Editing an antibody Fv against a MarR family regulator

The binder covers a mostly basic surface on a DNA-binding transcriptional regulator of the MarR family: a pair of strands, the loop that joins them, and the edges of nearby helices.

Target sequence: MPSSLLLLLKQAERRIELGLQPLLDEFGLSIEQWRVISVLHEEPGQPMSILAEAAVLPAASLTRHVDKLVERGLVLRRIHPDDKRRIVTALSSVGGTVADRIAAAQRDLEADLADYFQMEIHERSRSATPR

Starting Fv: VH: QVQLQESGPGLVKPSETLSLTCTVSGYSMSSYDAFGWIRQPPGKGLEWIGSIFVGGDTYYNPSLKTRVTISVDTSKNQFSLKLSSVTAADTAVYYCARHMIEMEDGDYYSSYAFDIWGQGTMVTVSS VL: QSALTQPPSASGSPGQSVTISCTGTSSDIGKYDYVSWYQQHPGKAPKLMIYEVSKRASGVPDRFSGSKSGNTASLTVSGLQAEDEADYYCSSVTDSNALVFGGGTKLTVL

Folding the sequences together gives this model.
Amino acid sequence: MPSSLLLLLKQAERRIELGLQPLLDEFGLSIEQWRVISVLHEEPGQPMSILAEAAVLPAASLTRHVDKLVERGLVLRRIHPDDKRRIVTALSSVGGTVADRIAAAQRDLEADLADYFQMEIHERSRSATPR
Amino acid sequence: QVQLQESGPGLVKPSETLSLTCTVSGYSMSSYDAFGWIRQPPGKGLEWIGSIFVGGDTYYNPSLKTRVTISVDTSKNQFSLKLSSVTAADTAVYYCARHMIEMEDGDYYSSYAFDIWGQGTMVTVSS
Amino acid sequence: QSALTQPPSASGSPGQSVTISCTGTSSDIGKYDYVSWYQQHPGKAPKLMIYEVSKRASGVPDRFSGSKSGNTASLTVSGLQAEDEADYYCSSVTDSNALVFGGGTKLTVL
Repeated sequence: MPSSLLLLLKQAERRIELGLQPLLDEFGLSIEQWRVISVLHEEPGQPMSILAEAAVLPAASLTRHVDKLVERGLVLRRIHPDDKRRIVTALSSVGGTVADRIAAAQRDLEADLADYFQMEIHERSRSATPR
Repeated sequence: QVQLQESGPGLVKPSETLSLTCTVSGYSMSSYDAFGWIRQPPGKGLEWIGSIFVGGDTYYNPSLKTRVTISVDTSKNQFSLKLSSVTAADTAVYYCARHMIEMEDGDYYSSYAFDIWGQGTMVTVSS
Repeated sequence: QSALTQPPSASGSPGQSVTISCTGTSSDIGKYDYVSWYQQHPGKAPKLMIYEVSKRASGVPDRFSGSKSGNTASLTVSGLQAEDEADYYCSSVTDSNALVFGGGTKLTVL
């Protein structure tokens, strides 16, 4: 295991991505596109500025990914239900179904990784803290 | 320059479906664009039929929504109107138009205004 | 029937000012600042003049201005010119995201 917390987090991210890759390939999605979908799955109807921050994507990259997801019928544009001027992005019905499957697989991967990395993070915290 | 042009049959029989297409030229529509259909019976005022986001939801006049379908074909840079079960009351000039969508601080906003209109096409419903 | 009420006609002489009213309800004009005004010459498509109550569309001269008080929006045309003779329509949005138009006002330049 790498000694730096940054490297541990990068390895955990890579393991989750690799474990999701077969399912992402089945749906023709990139990991970035999945990040967008997963944000909308938890909090539907987001303006682009909030979505960019939550999905950890530069604004221009988000625009390209959302356009592709719209073309695929997985996300859509609508008027915000409470702020009628604002245009938001949400999952379509099909997008929600796709998100349910990938989110379930991701939860399983995260549970397996949490057991492993919780031991490693706990040990590092104890050894790095002087008395 | 951005232009919108309506096309379709000028004569439709009662009980049939009115079908119109609007061709957008001067730019390629994107998922942030929205378009609408408005009609004007002869000698009367304007009536909004419905609007569609290229990448999303459609909004319809409640008095028409059981009979109206609006759709987009981005590969042809077109959007369309179908109005079913027409009667003489549906005789009108039909306009397609583009919604003014503004970007502010990376977010998109509708002004509920139509900044570009087609020339209009007369549709007569007659036996 | 129109949800927004406009006078059927208005008139003024060149150089004068004319105000056209557009009266709605507390569920549209009284609630939202999404009033637009359109100018329509005979046989032509409408042209956007004012949006969001008071903002001029691109290329619209300063002599066109919009305002709102309570449930009534107003379009004022100052320095009236012959080409201002046209039909004028207001529009607004309702709670159901529906757009509604006024019945139109025929402006005559005397």

On the target, R77, R78 and I79 lie on one strand and I87 on the other, with K84, R85 and R86 in the loop between. M48, S49, D67 and V70 sit in helices. Heavy CDR-H2 follows the first strand, CDR-H3 runs along the loop and second strand, and the light chain meets mainly K84 and R85.

Binder residues are labelled heavy or light and numbered sequentially along each chain; unlabelled residues belong to the target. Each round edits the template, meaning the best design so far. All structures and outcomes here are computed predictions about the interface, and none is measured.

Round 1. For the variant with heavy G106V and heavy Y112L, the predicted strength of binding persists. In CDR-H3, heavy G106 only grazes M48, whereas valine rests against M48, S49 and A59. Heavy Y112 lies against I79 and K84 and hydrogen-bonds to the K84 backbone, while leucine keeps just a faint touch on I79. Gain and loss may cancel, and the template stays.

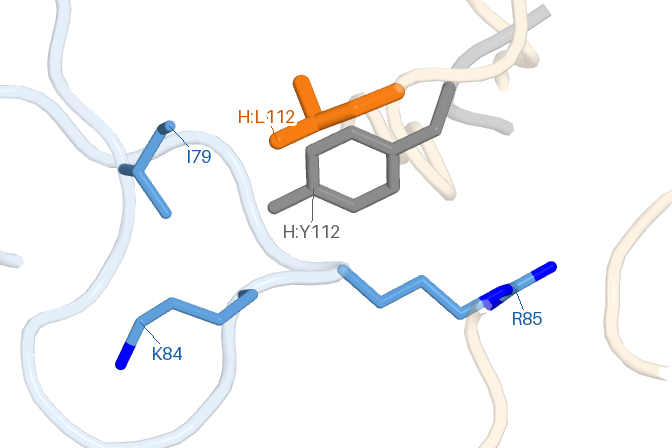
Heavy Y112L beside I79, K84 and R85, with the old side chain in gray, the new one in orange and target residues in blue. The close-ups each come from a single predicted structure, whose polar contacts are dashed; the text goes by what most predictions agree on, which may be fewer bonds.

Round 2. Grafting heavy Y109H and light D95N onto the template is predicted to loosen its grip on the target. Heavy Y109, in CDR-H3, lies along R85 and R86 and hydrogen-bonds to R86. Light D95, in CDR-L3, has a backbone hydrogen bond to K84. The variant cannot be placed reliably on the target, so there are no new contacts to interpret, and neither edit can be blamed alone. Both are dropped.

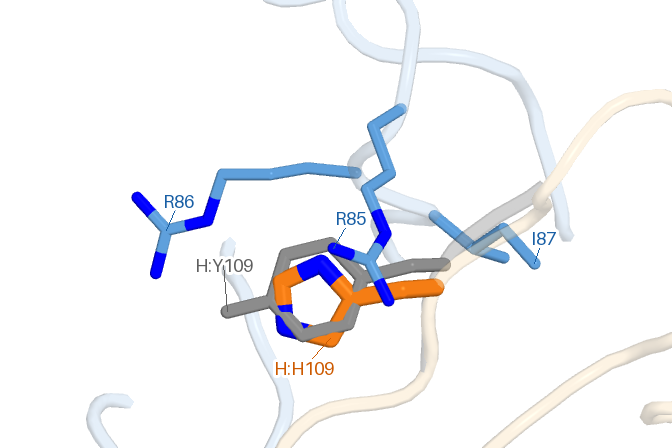
Heavy Y109H with target residues R85, R86 and I87.

Round 3. Heavy Y109D on the target: probable impairment, by prediction. Aspartate forms a salt bridge with R85 but loses R86. The existing bridge from heavy E102 to R85 also goes, as does the packing of heavy Y108 against I87. With several acidic groups already around R85, another probably adds little, while the tyrosine's broad surface is forfeited. The edit is not kept.

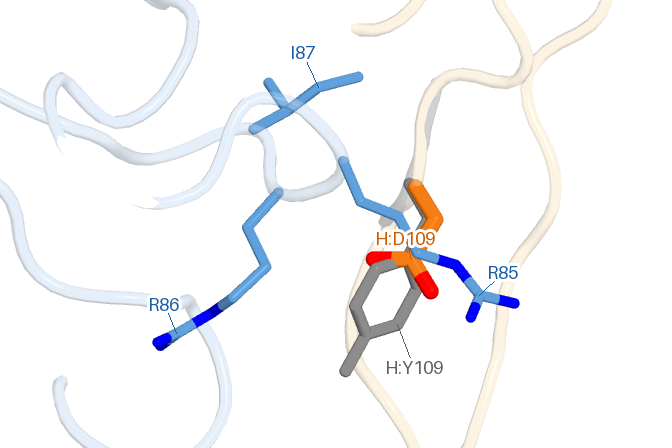
Heavy Y109D near R85, R86 and I87.

Round 4. The pairing of heavy G55E and heavy Y108M is likely a setback for predicted binding. Both original residues make main-chain hydrogen bonds with the target's strands: heavy G55 in CDR-H2 with R77, and heavy Y108 in CDR-H3 with I87, against which it also packs. The model finds no trustworthy placement for the variant. Replacing glycine could strain the CDR-H2 turn, but the edits are not separated and that remains a guess. The template stands.

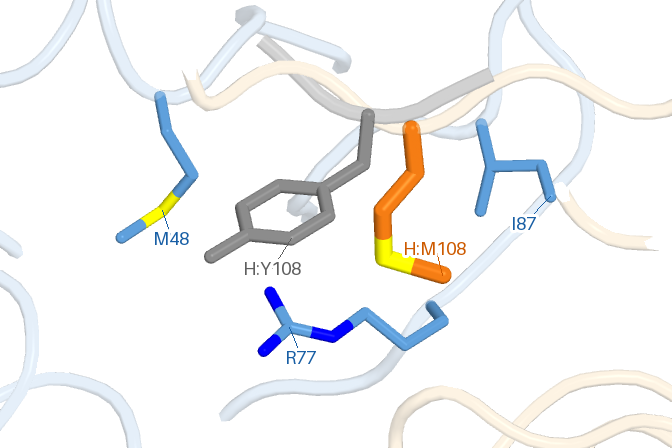
Heavy Y108M with M48, R77 and I87.

Round 5. It seems from the model that the variant with heavy F53L and heavy Y112H binds the target more strongly than the template. Heavy F53, in CDR-H2, touches R77, I79 and I87, while leucine settles against R77 and R78. Histidine at heavy 112 keeps the packing and backbone hydrogen bond at K84 but leaves I79. The smaller side chains may let the loops seat better, though the contacts do not clearly explain the gain. Both edits enter the template.

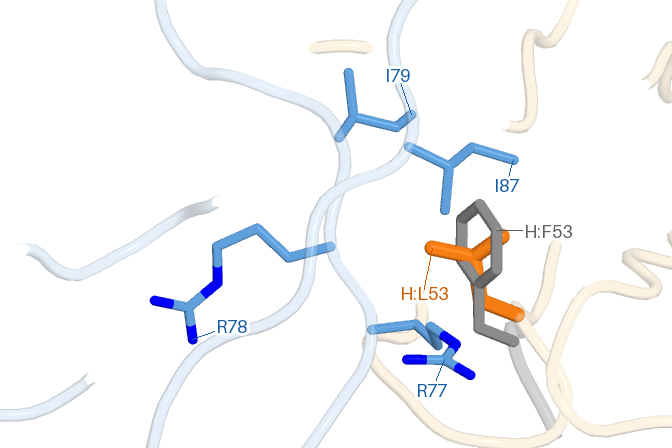
Heavy F53L against R77, R78, I79 and I87.

Round 6. Following heavy S110R, predicted binding to the target is reduced. This CDR-H3 position keeps its main-chain hydrogen bond with R85, and the arginine adds contact with I79 and I87. However, heavy I101 loses I87, and hydrogen bonds disappear between heavy D57 and R77 and between light Y34 and R85. A positive charge plausibly sits poorly against isoleucines on an already basic surface. Serine stays.

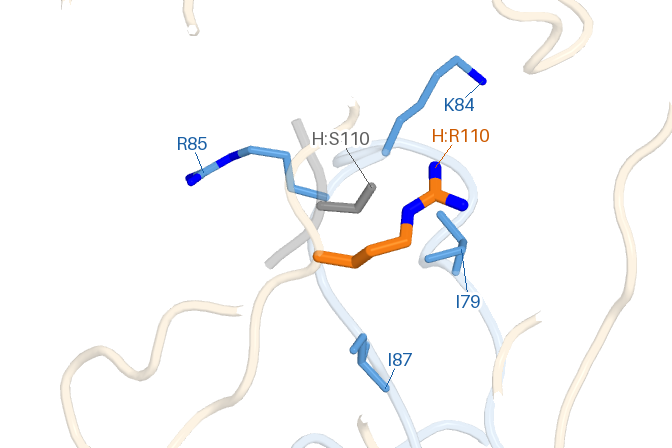
Heavy S110R among I79, K84, R85 and I87.

Round 7. For the variant with heavy Y59E and heavy Y109E, the computed strength of binding shrinks. Heavy Y59, in CDR-H2, leans on I79 and hydrogen-bonds to its backbone, whereas glutamate there makes no lasting contact. At heavy 109, glutamate bridges to R85 and gives up R86, just as aspartate does. That resemblance points toward heavy 109 without proving it responsible. Neither edit is retained.

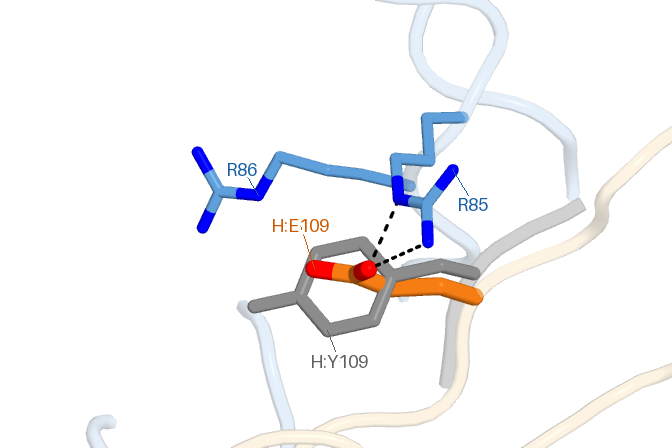
Heavy Y109E beside R85 and R86.

Round 8. Grafting heavy L53F and heavy T58A onto the template leaves its predicted grip about unchanged. The restored phenylalanine adds I79 and I87 to the leucine's contacts with R77 and R78. Heavy 58, also in CDR-H2, stays clear of the target with either side chain. Heavy 53 thus appears to accept both hydrophobic residues, which hints that the histidine matters more in round 5. The template keeps leucine and threonine.

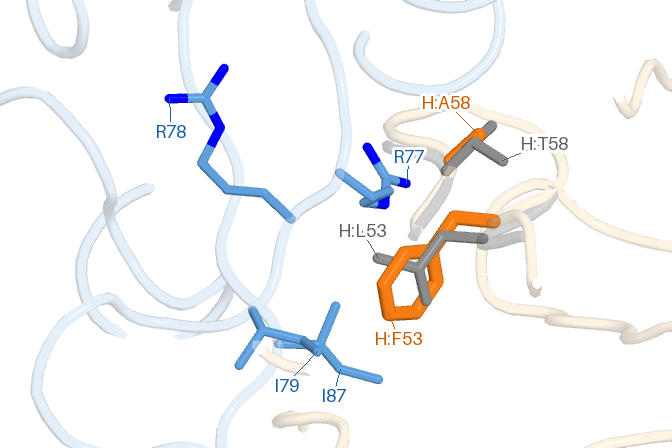
Heavy L53F and heavy T58A with R77, R78, I79 and I87.

Round 9. Heavy D33N with light Y34F on the target: probable improvement in predicted binding. Heavy 33, in CDR-H1, has no stable target contact before or after, so any effect of removing its charge is presumably indirect. Light 34, in CDR-L1, still lies against K84 and R85, but without the hydroxyl it loses its hydrogen bond to the R85 backbone. Nearby, heavy H112 shifts its packing from K84 to I79, and light N97 also reaches I79. Credit cannot be divided between the edits, and both are carried forward.

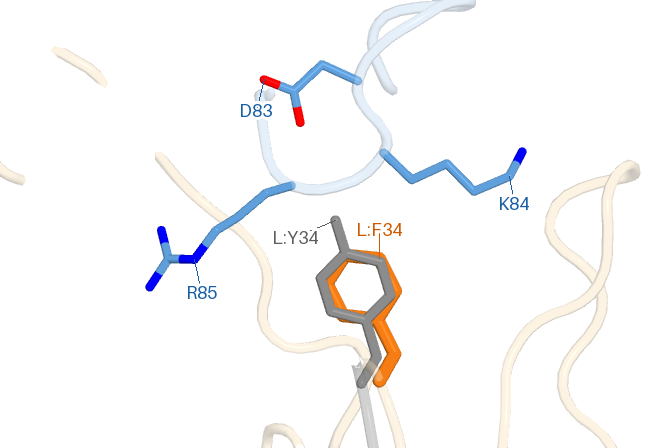
Light Y34F next to D83, K84 and R85.

Round 10. Heavy Y109I is likely a wash for predicted binding. Isoleucine stays against R85 but loses the tyrosine's contact with R86. Meanwhile heavy E104 gains a salt bridge with R85, and heavy D107 gains one with R86. Set beside the acidic replacements, this suggests that nonpolar bulk against the arginine's hydrocarbon stem counts for more here than charge pairing. Tyrosine remains.

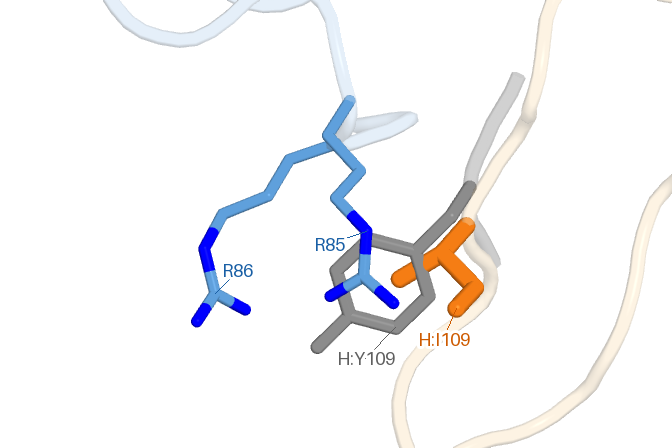
Heavy Y109I beside R85 and R86.

Round 11. It seems that the heavy Y59T variant, as modelled, binds more strongly than the template. Threonine gives up both the packing and the hydrogen bond at I79, and makes no lasting contact of its own. Heavy D57 loosens from R77 and R78, while in CDR-H1 heavy Y32 gains packing against M48 and I87 and heavy S31 gains a backbone hydrogen bond to R77. The shorter, neutral residue may let the heavy chain resettle toward CDR-H1. The edit joins the template, and it makes the lost I79 contact a less convincing explanation for round 7.

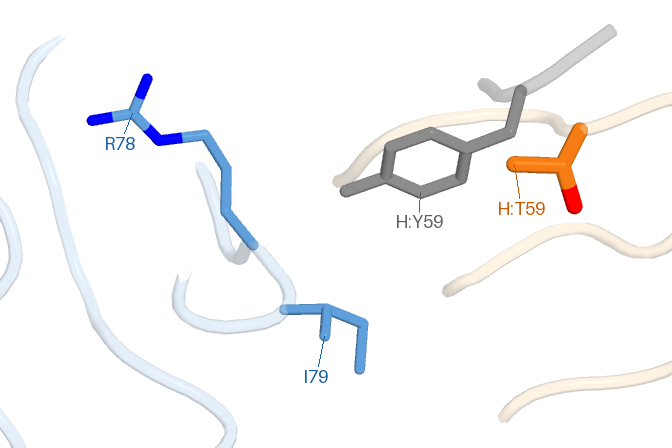
Heavy Y59T with R78 and I79.

Round 12. Following heavy H112Y and light F34Y, computed binding is reduced. Both edits restore starting tyrosines. Heavy 112 keeps its hydrogen bond to the K84 backbone but moves its packing from I79 to K84. Light 34 still touches K84 and R85 and regains no hydrogen bond. The pair may crowd K84 or bury a hydroxyl with no partner, though these small contact changes settle little. Histidine and phenylalanine stay.

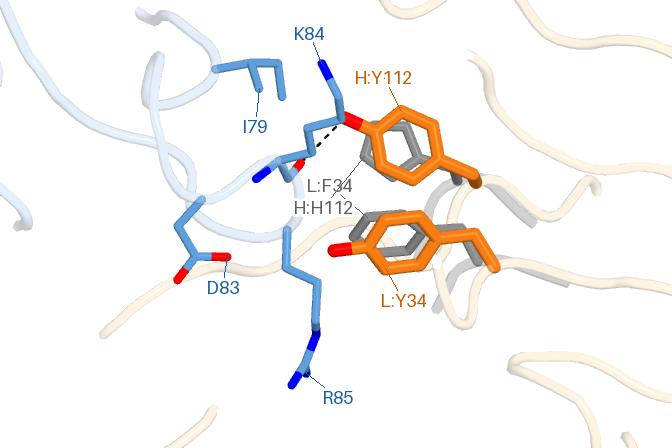
Light F34Y and heavy H112Y around I79, D83, K84 and R85.

Round 13. For the variant with heavy Y109N and light F34Y, the predicted strength of binding shrinks sharply. Asparagine touches R85 but loses both the packing and the hydrogen bond at R86. Light Y34 recovers its hydrogen bond to the R85 backbone, which is not enough to offset the loss. A short polar residue probably covers the arginines poorly, but light F34Y also features in the previous decline and may share the cost. Both are discarded.

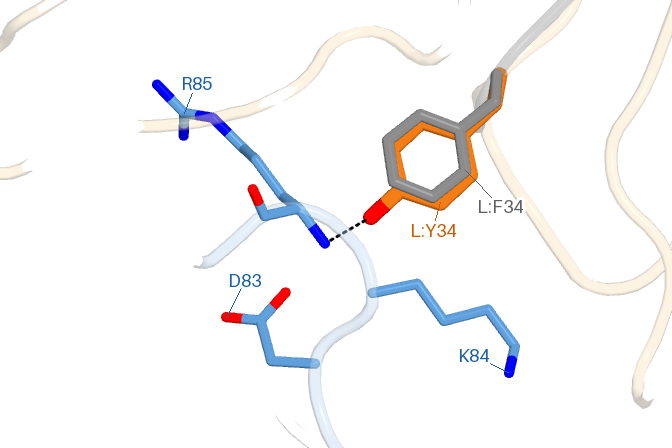
Light F34Y near D83, K84 and R85.

Round 14. Grafting heavy Y108I onto the template is expected to loosen its grip. Isoleucine preserves the packing against M48 and I87 and the main-chain hydrogen bond with I87. The differences lie in CDR-H1, where heavy Y32 loses M48 and I87 and heavy S31 shifts from R77 toward D67 and V70. The ring at heavy 108 may help hold that neighbouring loop in position. The template keeps its tyrosine.

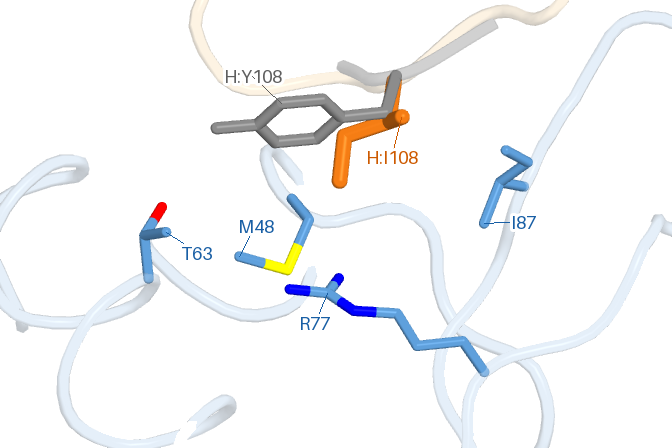
Heavy Y108I with M48, T63, R77 and I87.

Round 15. Heavy Y109F with heavy S110Y on the target: probable wash, by prediction. Phenylalanine still spans R85 and R86, giving up only the hydrogen bond to R86. Tyrosine at heavy 110 keeps the main-chain bond with R85 and reaches I79 and I87, while heavy L53 loses I87. Since this large neutral residue is tolerated, at least in this pairing, size alone is an unlikely reason for the arginine result in round 6. The template is unchanged.

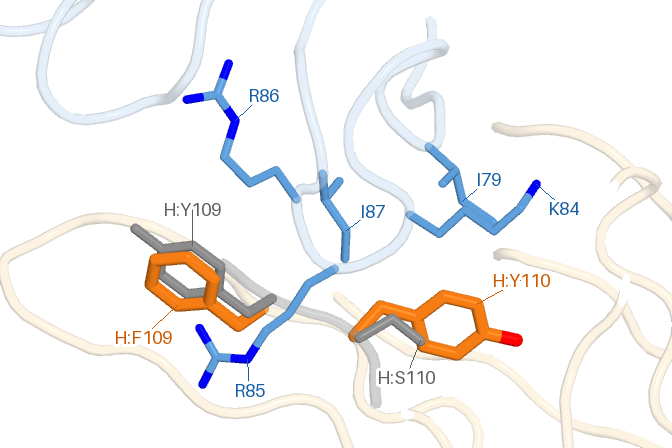
Heavy S110Y and heavy Y109F with I79, K84, R85, R86 and I87.

The best design overall is the template from round 11, carrying heavy D33N, F53L, Y59T and Y112H together with light Y34F. It is predicted to bind far better than the starting Fv, and its interface is modelled with confidence.

Final Fv: VH: QVQLQESGPGLVKPSETLSLTCTVSGYSMSSYNAFGWIRQPPGKGLEWIGSILVGGDTTYNPSLKTRVTISVDTSKNQFSLKLSSVTAADTAVYYCARHMIEMEDGDYYSSHAFDIWGQGTMVTVSS VL: QSALTQPPSASGSPGQSVTISCTGTSSDIGKYDFVSWYQQHPGKAPKLMIYEVSKRASGVPDRFSGSKSGNTASLTVSGLQAEDEADYYCSSVTDSNALVFGGGTKLTVL

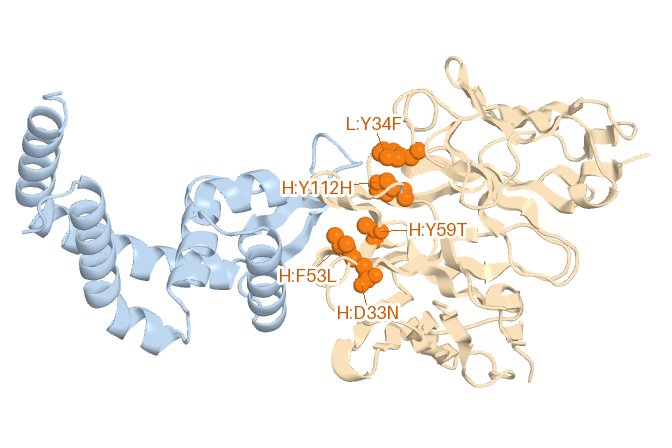
The whole final complex, with the target in pale blue, the binder in pale orange and side chains that differ from the start as orange spheres.

The predictions favor a binder that pairs its main chain with the target's strands and loop: heavy G55 with R77, heavy Y108 with I87 and heavy S110 with R85. Around that frame they favor large nonpolar or aromatic side chains. These are tyrosine, phenylalanine or isoleucine at heavy 109 against R85, tyrosine at heavy 108 against M48 and I87, and leucine or phenylalanine at heavy 53 against R77 and R78. Threonine is preferred to tyrosine at heavy 59. Histidine at heavy 112 and phenylalanine at light 34 appear to suit the region around K84, and asparagine accompanies them at heavy 33, though none of these is tested alone.

In the final model, heavy E104 and light E52 pair with R85, and heavy D107 pairs with R86 and hydrogen-bonds to S49; these positions are never varied. The predictions argue against more acid or a small polar residue at heavy 109, arginine at heavy 110 and loss of the ring at heavy 108. Basic as this surface is, an extra salt bridge is not predicted to repay the loss of nonpolar cover over its arginines.